The target was DNA primase from an unclassified Dyella, possibly a single domain of it.

Target sequence: MTFRTINESTLPRNWRKRLPRPMDYYPSELRALRRTYPGGIEGHCPFCGDRHRALKVDLRGAERHWRCFACDQQGDIVDFHHRKAGLSFESAVLSLMEMR

Starting antibody Fv, numbered sequentially along each chain: VH: DVQLQESGPSLVKPSQTLSLTCSVTGDSISRDVWSWIRKFPGNRLEYMGYVSYTGYTYYNPSLKSRISITRDTSKNQYYLDLNSVTTEDTATYYCANGDLSYWGQGTLVTVSA VL: DIVLTQSPATLSVTPGNSVSLSCRASQSVSRFLHWYQQKSHESPRLLIKYASTLESGIPSRFSGSGSGTDFTLSINSVETEDFGMYFCQQFKGSLKTFGGGTKLEIK

Structure prediction before any mutation:
Amino acid sequence: MTFRTINESTLPRNWRKRLPRPMDYYPSELRALRRTYPGGIEGHCPFCGDRHRALKVDLRGAERHWRCFACDQQGDIVDFHHRKAGLSFESAVLSLMEMR
Amino acid sequence: DVQLQESGPSLVKPSQTLSLTCSVTGDSISRDVWSWIRKFPGNRLEYMGYVSYTGYTYYNPSLKSRISITRDTSKNQYYLDLNSVTTEDTATYYCANGDLSYWGQGTLVTVSA
Amino acid sequence: DIVLTQSPATLSVTPGNSVSLSCRASQSVSRFLHWYQQKSHESPRLLIKYASTLESGIPSRFSGSGSGTDFTLSINSVETEDFGMYFCQQFKGSLKTFGGGTKLEIK
Repeated sequence: MTFRTINESTLPRNWRKRLPRPMDYYPSELRALRRTYPGGIEGHCPFCGDRHRALKVDLRGAERHWRCFACDQQGDIVDFHHRKAGLSFESAVLSLMEMR
Repeated sequence: DVQLQESGPSLVKPSQTLSLTCSVTGDSISRDVWSWIRKFPGNRLEYMGYVSYTGYTYYNPSLKSRISITRDTSKNQYYLDLNSVTTEDTATYYCANGDLSYWGQGTLVTVSA
Repeated sequence: DIVLTQSPATLSVTPGNSVSLSCRASQSVSRFLHWYQQKSHESPRLLIKYASTLESGIPSRFSGSGSGTDFTLSINSVETEDFGMYFCQQFKGSLKTFGGGTKLEIK
């Protein structure tokens, strides 16, 4: 049995640097968006029934990580997008790069 | 190498639940996004929804609370349940991956009294 | 919903001639558009991905172009096996939508 690996061969080498900034992406994707100090945003988690802004994005961290404190799902911006848009990893990266 | 195969009843009575199975071979369903699509008489295609590899689901708003997509990773299968069907749900039902690059052969489901 | 409008609805062609099929989106989908062929009693077959990339195993007489809202599928020198339905499909977001299709038929 061979596990399928994510095929990055069609992506530019520097694709990670060509992703949108969190504030250029999350406002259109989160409901009830609110900024938090000293460097975060929060909103309703689109992946569960949360209505208490349980999804938090830390803008100060090196990876710009998000986590929902209601359902414990988490990841980076690509993890968020592929999950919410129902796309493969490669398609999600390509979609995000168009938003930059 | 990835193959998808729909199975389930071909005839369902109005008000009942339409239940279909998609069996996937050649890849693990825990690594992709898995979709249901249907084609009505007259060649109109409608995307129904997906289940992600983490178990998150998305449903077409037109189907609202009637639809449920679930999976069983140990059987490498995922499922469609469509509640309270009417004759307008008569269609050919397809399973496919998230990018819609691999499709099953389709199964015609007729909703008739 | 992003509406995809395909034209013409039916296209009659003599084998050997070239044709172009149109797909127009109600709002930009960038290049996140696929083209499919569906013959009678078959499942959809992916032809062109990301608006212009030919899928492996698809004859080079098929090509795609466009981005944003206007997309074209071209078939150079149509062959008899090319007759059937052609659909465009956008995948910009969670809700994927399909065009109404173009029927390619023998003249």

All structures and effects described here were computed by a prediction model, and real binding may differ.

## Round 1: VH Ser52 to Ala

Mutating VH Ser52 to Ala in CDR-H2 left predicted binding essentially unchanged. Serine had made no consistent contact, and alanine only grazed target Arg83. Elsewhere, VH Asp32 came to rest against target Ser88, while VH Tyr53 lost its hydrogen bond to target His82. The starting design remained the current lead.

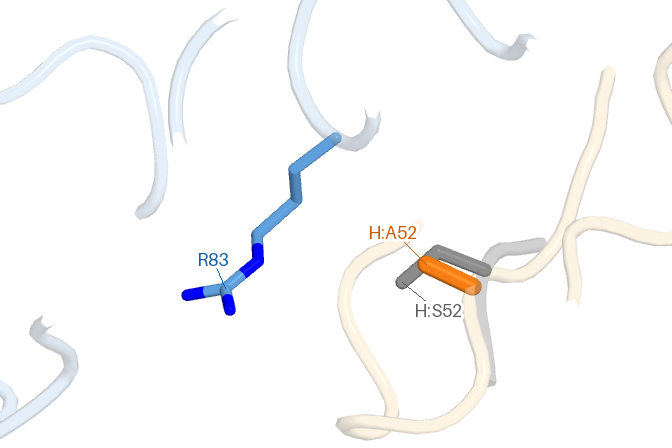
VH Ser52 to Ala near target Arg83, with the old side chain in gray, the new in orange and the target in blue. Here and below, any dashes link polar atoms that lie close in one sampled model; a bond that most other predictions lack is treated as absent in the text.

## Round 2: VH Tyr50 to Phe

The mutation of VH Tyr50 to Phe in CDR-H2 was predicted to stabilize the complex and was carried forward. Removing the hydroxyl eliminated hydrogen bonds to the backbone of target Arg83, Lys84 and Gly86, but the ring still lay against Ala85 and Gly86. VH Tyr53 also lost its hydrogen bond to target His82. These losses did not explain the gain, although they suggested that the hydroxyl was dispensable.

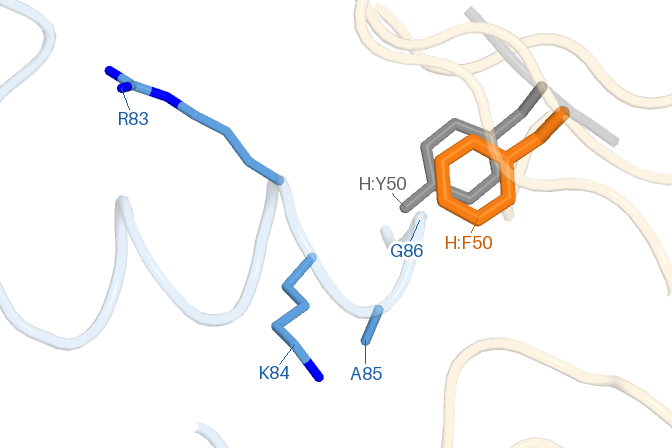
VH Tyr50 to Phe beside target Arg83, Lys84, Ala85 and Gly86.

## Round 3: VH Ser52 to Phe

On changing VH Ser52 to Phe, the modelled interface improved, and this variant became the current lead. Where serine had scarcely reached target Arg83, phenylalanine packed against both His82 and Arg83. Covering this helical surface apparently outweighed the loss of packing by VH Arg31, Tyr53 and Thr54 against target Phe3, His82 and Arg83, respectively.

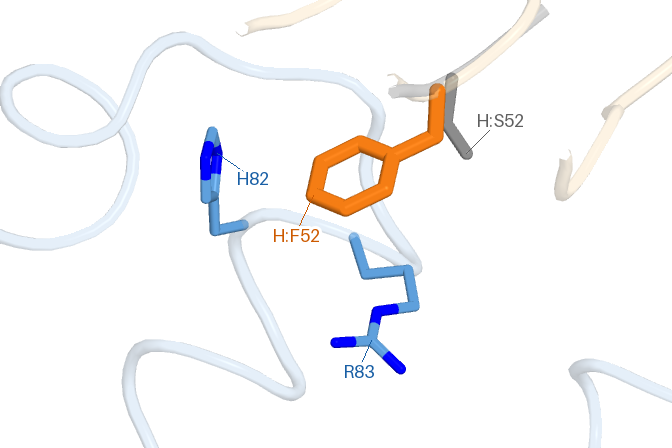
VH Ser52 to Phe with target His82 and Arg83.

## Round 4: VH Thr54 to Tyr

Changing VH Thr54 to Tyr in CDR-H2 was predicted to destabilize the complex severely. Threonine had lightly touched target Gln73 and Arg83, whereas tyrosine packed against Arg83. The contacts did not account for so large a penalty, though another bulky ring may have been hard to accommodate near VH Phe52. Threonine was retained.

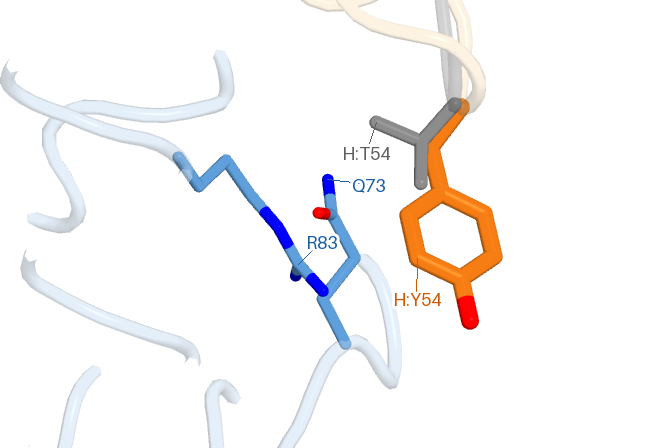
VH Thr54 to Tyr near target Gln73 and Arg83.

## Round 5: VL Phe32 to Leu

The variant carrying VL Phe32 to Leu in CDR-L1 outperformed the current lead in silico and replaced it. Both side chains lay against Ser95 and Glu98 on a target helix. A smaller aliphatic group could evidently cover this patch, but the unchanged contacts gave no reason for its advantage.

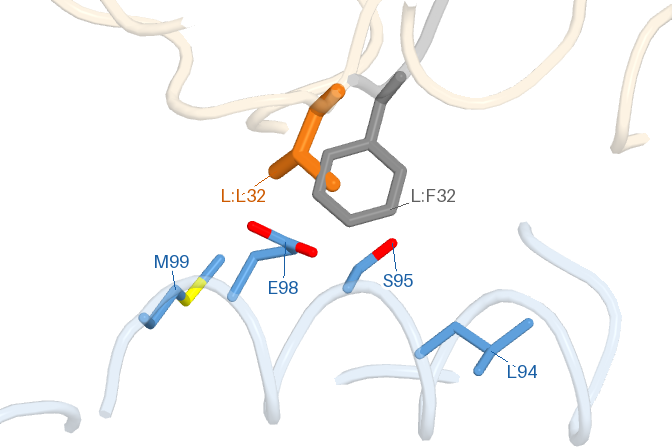
VL Phe32 to Leu beside target Leu94, Ser95, Glu98 and Met99.

## Round 6: VL Tyr50 to Trp

With VL Tyr50 mutated to Trp in CDR-L2, the antibody was predicted to bind better, and the mutation was kept. Tyrosine had hydrogen-bonded to target Ser91 and packed against Leu94. Tryptophan gave up that bond but spread across Ser91, Leu94 and Ser95. Broad coverage of the helix by the larger indole was probably worth more than the polar contact.

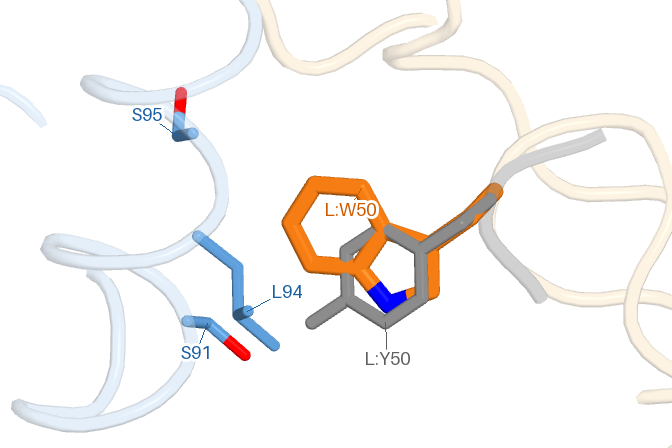
VL Tyr50 to Trp with target Ser91, Leu94 and Ser95.

## Round 7: VL Leu32 to His

Mutating VL Leu32 to His made little difference in silico, so leucine stayed. Histidine preserved the packing against target Ser95 and Glu98 and added a hydrogen bond to Ser95. VL Ser30 also bonded to target Glu98, while VH Tyr53 ceased packing against target His82. The new bonds may only have repaid the cost of removing water from polar groups.

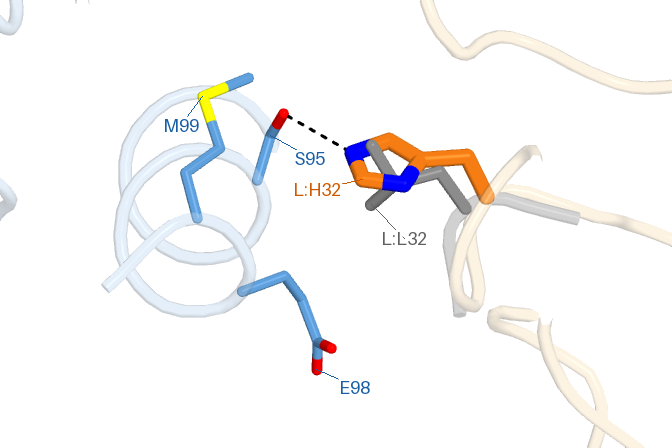
VL Leu32 to His near target Ser95, Glu98 and Met99.

## Round 8: VL Lys96 to Tyr

After the mutation of VL Lys96 to Tyr in CDR-L3, the modelled interface deteriorated sharply. Tyrosine, like lysine, hydrogen-bonded to the backbone of target Ala85. However, VL Ser94 lost its bond to the backbone of target Lys84, and VH Tyr53 its packing against target His82. A flexible, positively charged donor plausibly suited this site better than a rigid ring, and lysine was retained.

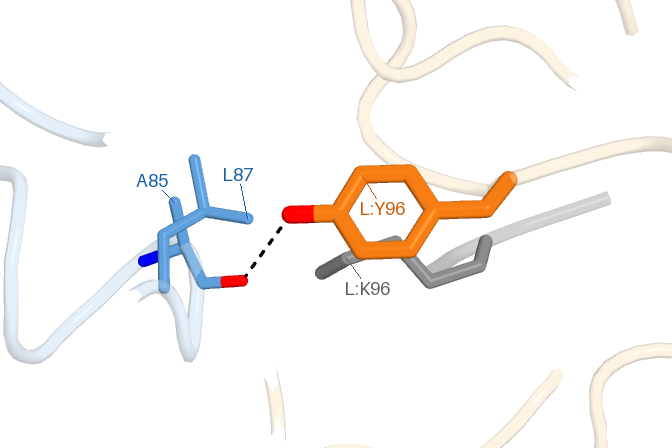
VL Lys96 to Tyr beside target Ala85 and Leu87.

## Round 9: VH Phe52 to Leu

The VH Phe52 to Leu variant was predicted to bind about as well as the current lead and was not adopted. Leucine kept the contact with target Arg83 but not with His82, which instead hydrogen-bonded to VH Tyr53. VH Tyr56 exchanged target Arg83 for Pro46. These adjustments may have compensated for the smaller side chain.

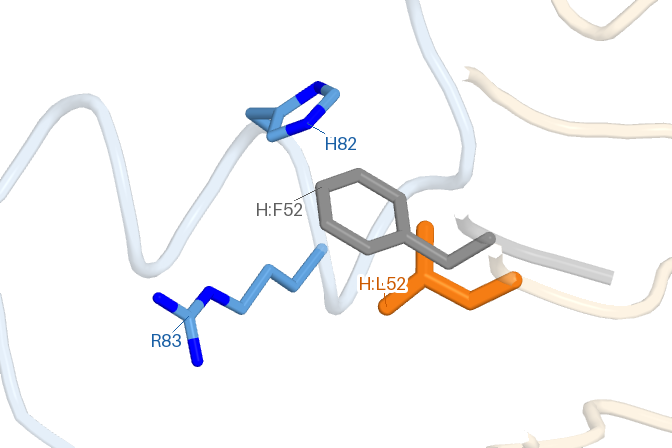
VH Phe52 to Leu with target His82 and Arg83.

## Round 10: VH Tyr56 to Phe

Changing VH Tyr56 to Phe in CDR-H2 had no appreciable effect on the modelled interface. Either ring rested against target Phe47 and Arg83, which implied that the aromatic surface supplied the interaction and the hydroxyl added little. Tyrosine remained in place.

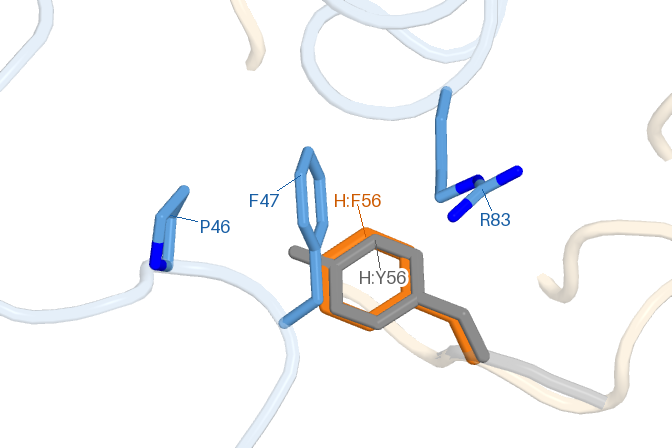
VH Tyr56 to Phe near target Pro46, Phe47 and Arg83.

## Round 11: VL Leu32 to Phe

Reverting VL Leu32 to Phe left predicted stability much the same, and leucine was kept. The ring reached target Met99 as well as Ser95 and Glu98. VH Arg31 gained packing against target Thr5, while VH Tyr53 lost its own against target His82. Leucine's earlier advantage thus did not reappear, perhaps because VL Trp50 now covered the same helix.

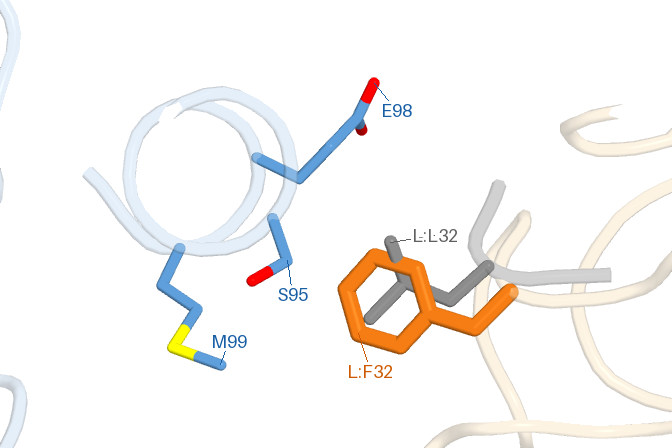
VL Leu32 to Phe beside target Ser95, Glu98 and Met99.

## Round 12: VH Tyr53 to Trp

The mutation of VH Tyr53 to Trp in CDR-H2 was neutral in silico and was not carried forward. Tyrosine had packed against target His82, whereas tryptophan merely brushed Phe3 and His82. Since the His82 contact had also come and gone in other rounds, it probably contributed little.

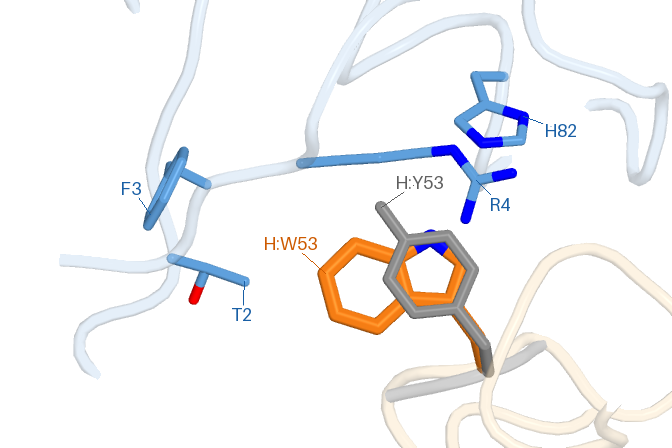
VH Tyr53 to Trp with target Thr2, Phe3, Arg4 and His82.

## Round 13: VL Ser94 to Asp

With VL Ser94 changed to Asp in CDR-L3, predicted binding held level. The hydrogen bond to the backbone of target Lys84 gave way to packing and a salt bridge with that residue, but repulsion from nearby target Glu29 may have cancelled the benefit. VL Lys96 gained a bond to the backbone of target Gly86, and VH Tyr53 lost its packing against target His82. Serine was retained.

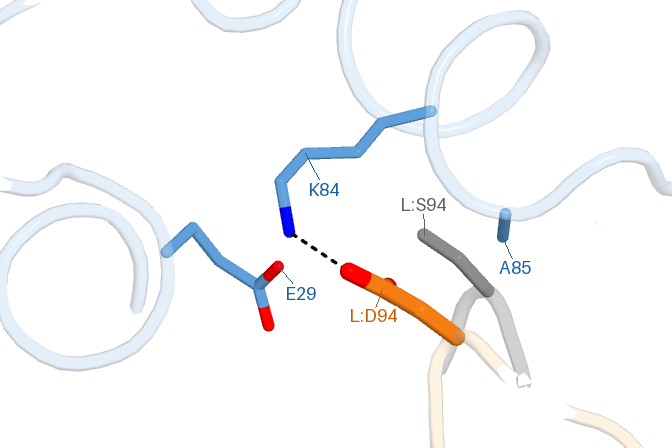
VL Ser94 to Asp near target Glu29, Lys84 and Ala85.

## Round 14: VH Thr54 to Ser

Mutating VH Thr54 to Ser gave a variant on a par with the current lead in silico, so threonine stayed. Both residues only skimmed target Arg83, although VH Tyr53 regained its hydrogen bond to target His82. Set beside the tyrosine result, this suggested that small size mattered here more than threonine's methyl group.

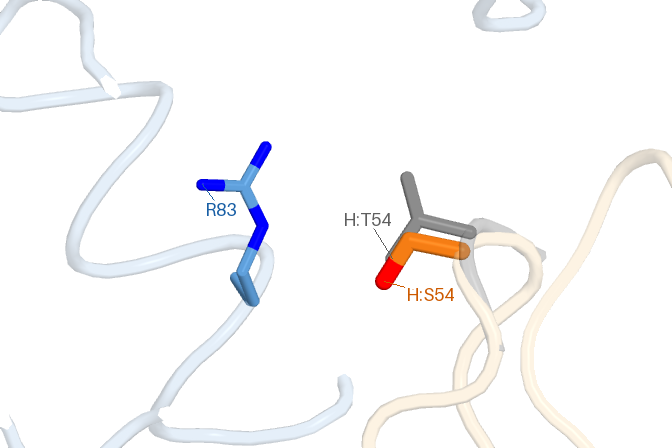
VH Thr54 to Ser beside target Arg83.

## Round 15: VH Phe50 to Tyr

Reverting VH Phe50 to Tyr was predicted neither to stabilize nor to destabilize the complex. The ring kept its packing, and the bonds to the backbone of target Arg83, Lys84 and Gly86 returned. VH Thr54 also bonded to target Arg83, but VH Tyr53 and VL Leu32 lost packing against target His82 and Glu98, respectively. Phenylalanine was kept, although its earlier advantage seemed to depend on the surrounding sequence.

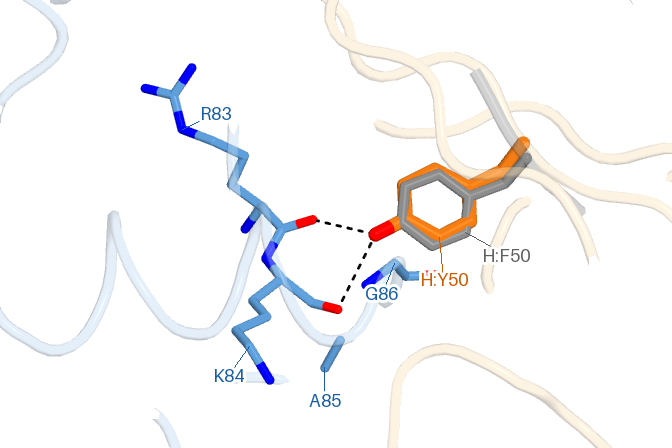
VH Phe50 to Tyr with target Arg83, Lys84, Ala85 and Gly86.

## Round 16: VL Ser94 to Phe

The VL Ser94 to Phe variant was predicted to bind worse and was set aside. The ring packed against target Pro46 and Lys84 but could not reproduce serine's bond to the Lys84 backbone. VH Phe50 lost contact with target Ala85, though VL Lys96 gained a bond to the backbone of target Gly86. Given that aspartate was tolerated, the site appeared to prefer a small polar residue.

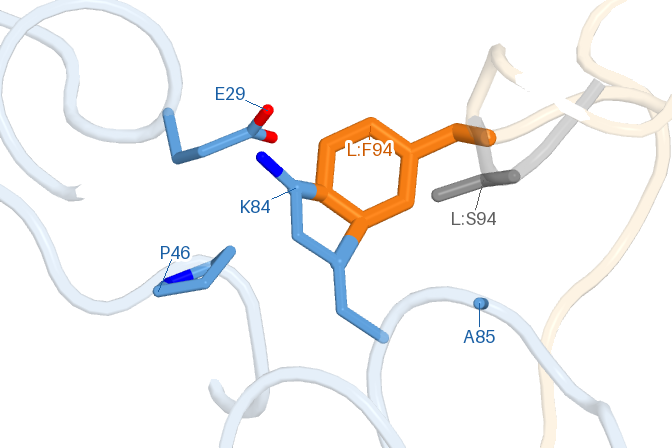
VL Ser94 to Phe near target Glu29, Pro46, Lys84 and Ala85.

## Round 17: VL Ser30 to Thr

Changing VL Ser30 to Thr in CDR-L1 left the modelled interface no better or worse. Each residue made only glancing contact with target Glu98, so the added methyl group presumably found nothing to pack against. The current lead was unchanged.

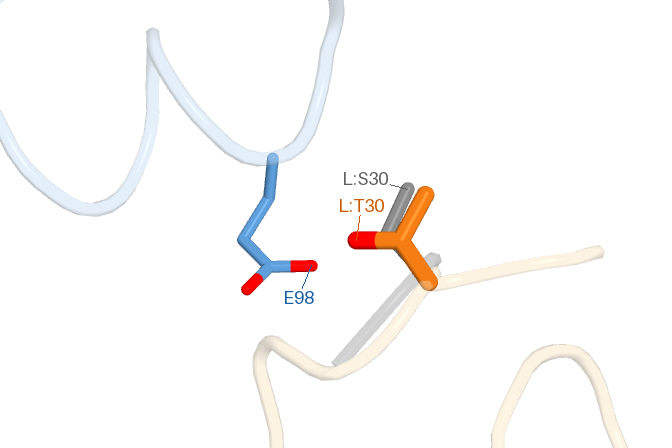
VL Ser30 to Thr beside target Glu98.

## Round 18: VL Gly93 to Ser

The mutation of VL Gly93 to Ser in CDR-L3 scarcely altered predicted binding, and glycine was kept. Glycine had just reached target Ala85, whereas serine made no persistent contact. VH Tyr53 and VL Leu32 lost their respective packing against target His82 and Glu98, at no evident cost.

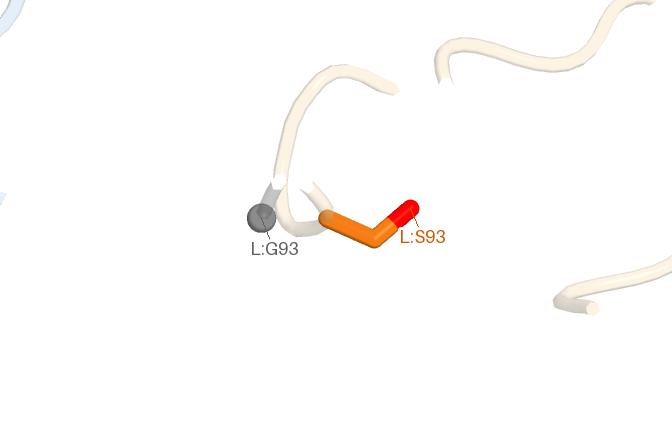
VL Gly93 to Ser, with no target residue near enough to be shown.

## The final design and the preferences of the target

The best design was the one reached in round 6, combining VH Tyr50 to Phe, VH Ser52 to Phe, VL Phe32 to Leu and VL Tyr50 to Trp. It was predicted to bind far better than the starting antibody, and its interface was modelled with confidence.

Final sequence: VH: DVQLQESGPSLVKPSQTLSLTCSVTGDSISRDVWSWIRKFPGNRLEYMGFVFYTGYTYYNPSLKSRISITRDTSKNQYYLDLNSVTTEDTATYYCANGDLSYWGQGTLVTVSA VL: DIVLTQSPATLSVTPGNSVSLSCRASQSVSRLLHWYQQKSHESPRLLIKWASTLESGIPSRFSGSGSGTDFTLSINSVETEDFGMYFCQQFKGSLKTFGGGTKLEIK

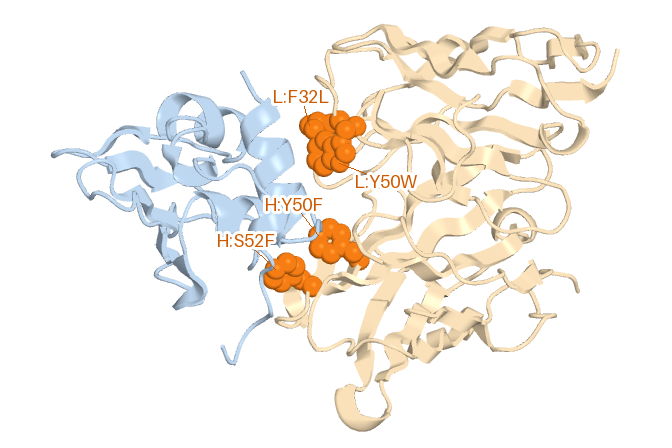
The whole final complex, with the target in pale blue, the antibody in pale orange and the mutated side chains as orange spheres.

The predictions favored hydrophobic coverage of the target's helical surfaces. Around target His82 to Gly86, this meant an aromatic ring at VH 50, Phe or Leu at VH 52, and a ring at VH 56 that also reached target Phe47. Along target Ser91 to Glu98, it meant Trp at VL 50, alongside which Leu, Phe and His served similarly at VL 32.

Polar contacts completed the modelled interface. VL Ser94 and Lys96 bonded to the backbone of target Lys84 and Ala85, and the predictions favored a small polar residue at the former position and lysine at the latter. VH Asp99 bonded to target Ser88 and Ser91, VL Arg31 paired with target Glu98, and VH Val33 and VL Phe91 covered the target loop at Gly86 and Leu87, although none of these was tested by mutation.

Extra hydrogen bonds, or a salt bridge placed beside a like charge, brought no predicted gain. Above all, the predictions favored keeping bulky aromatic residues away from VH 54, VL 94 and VL 96.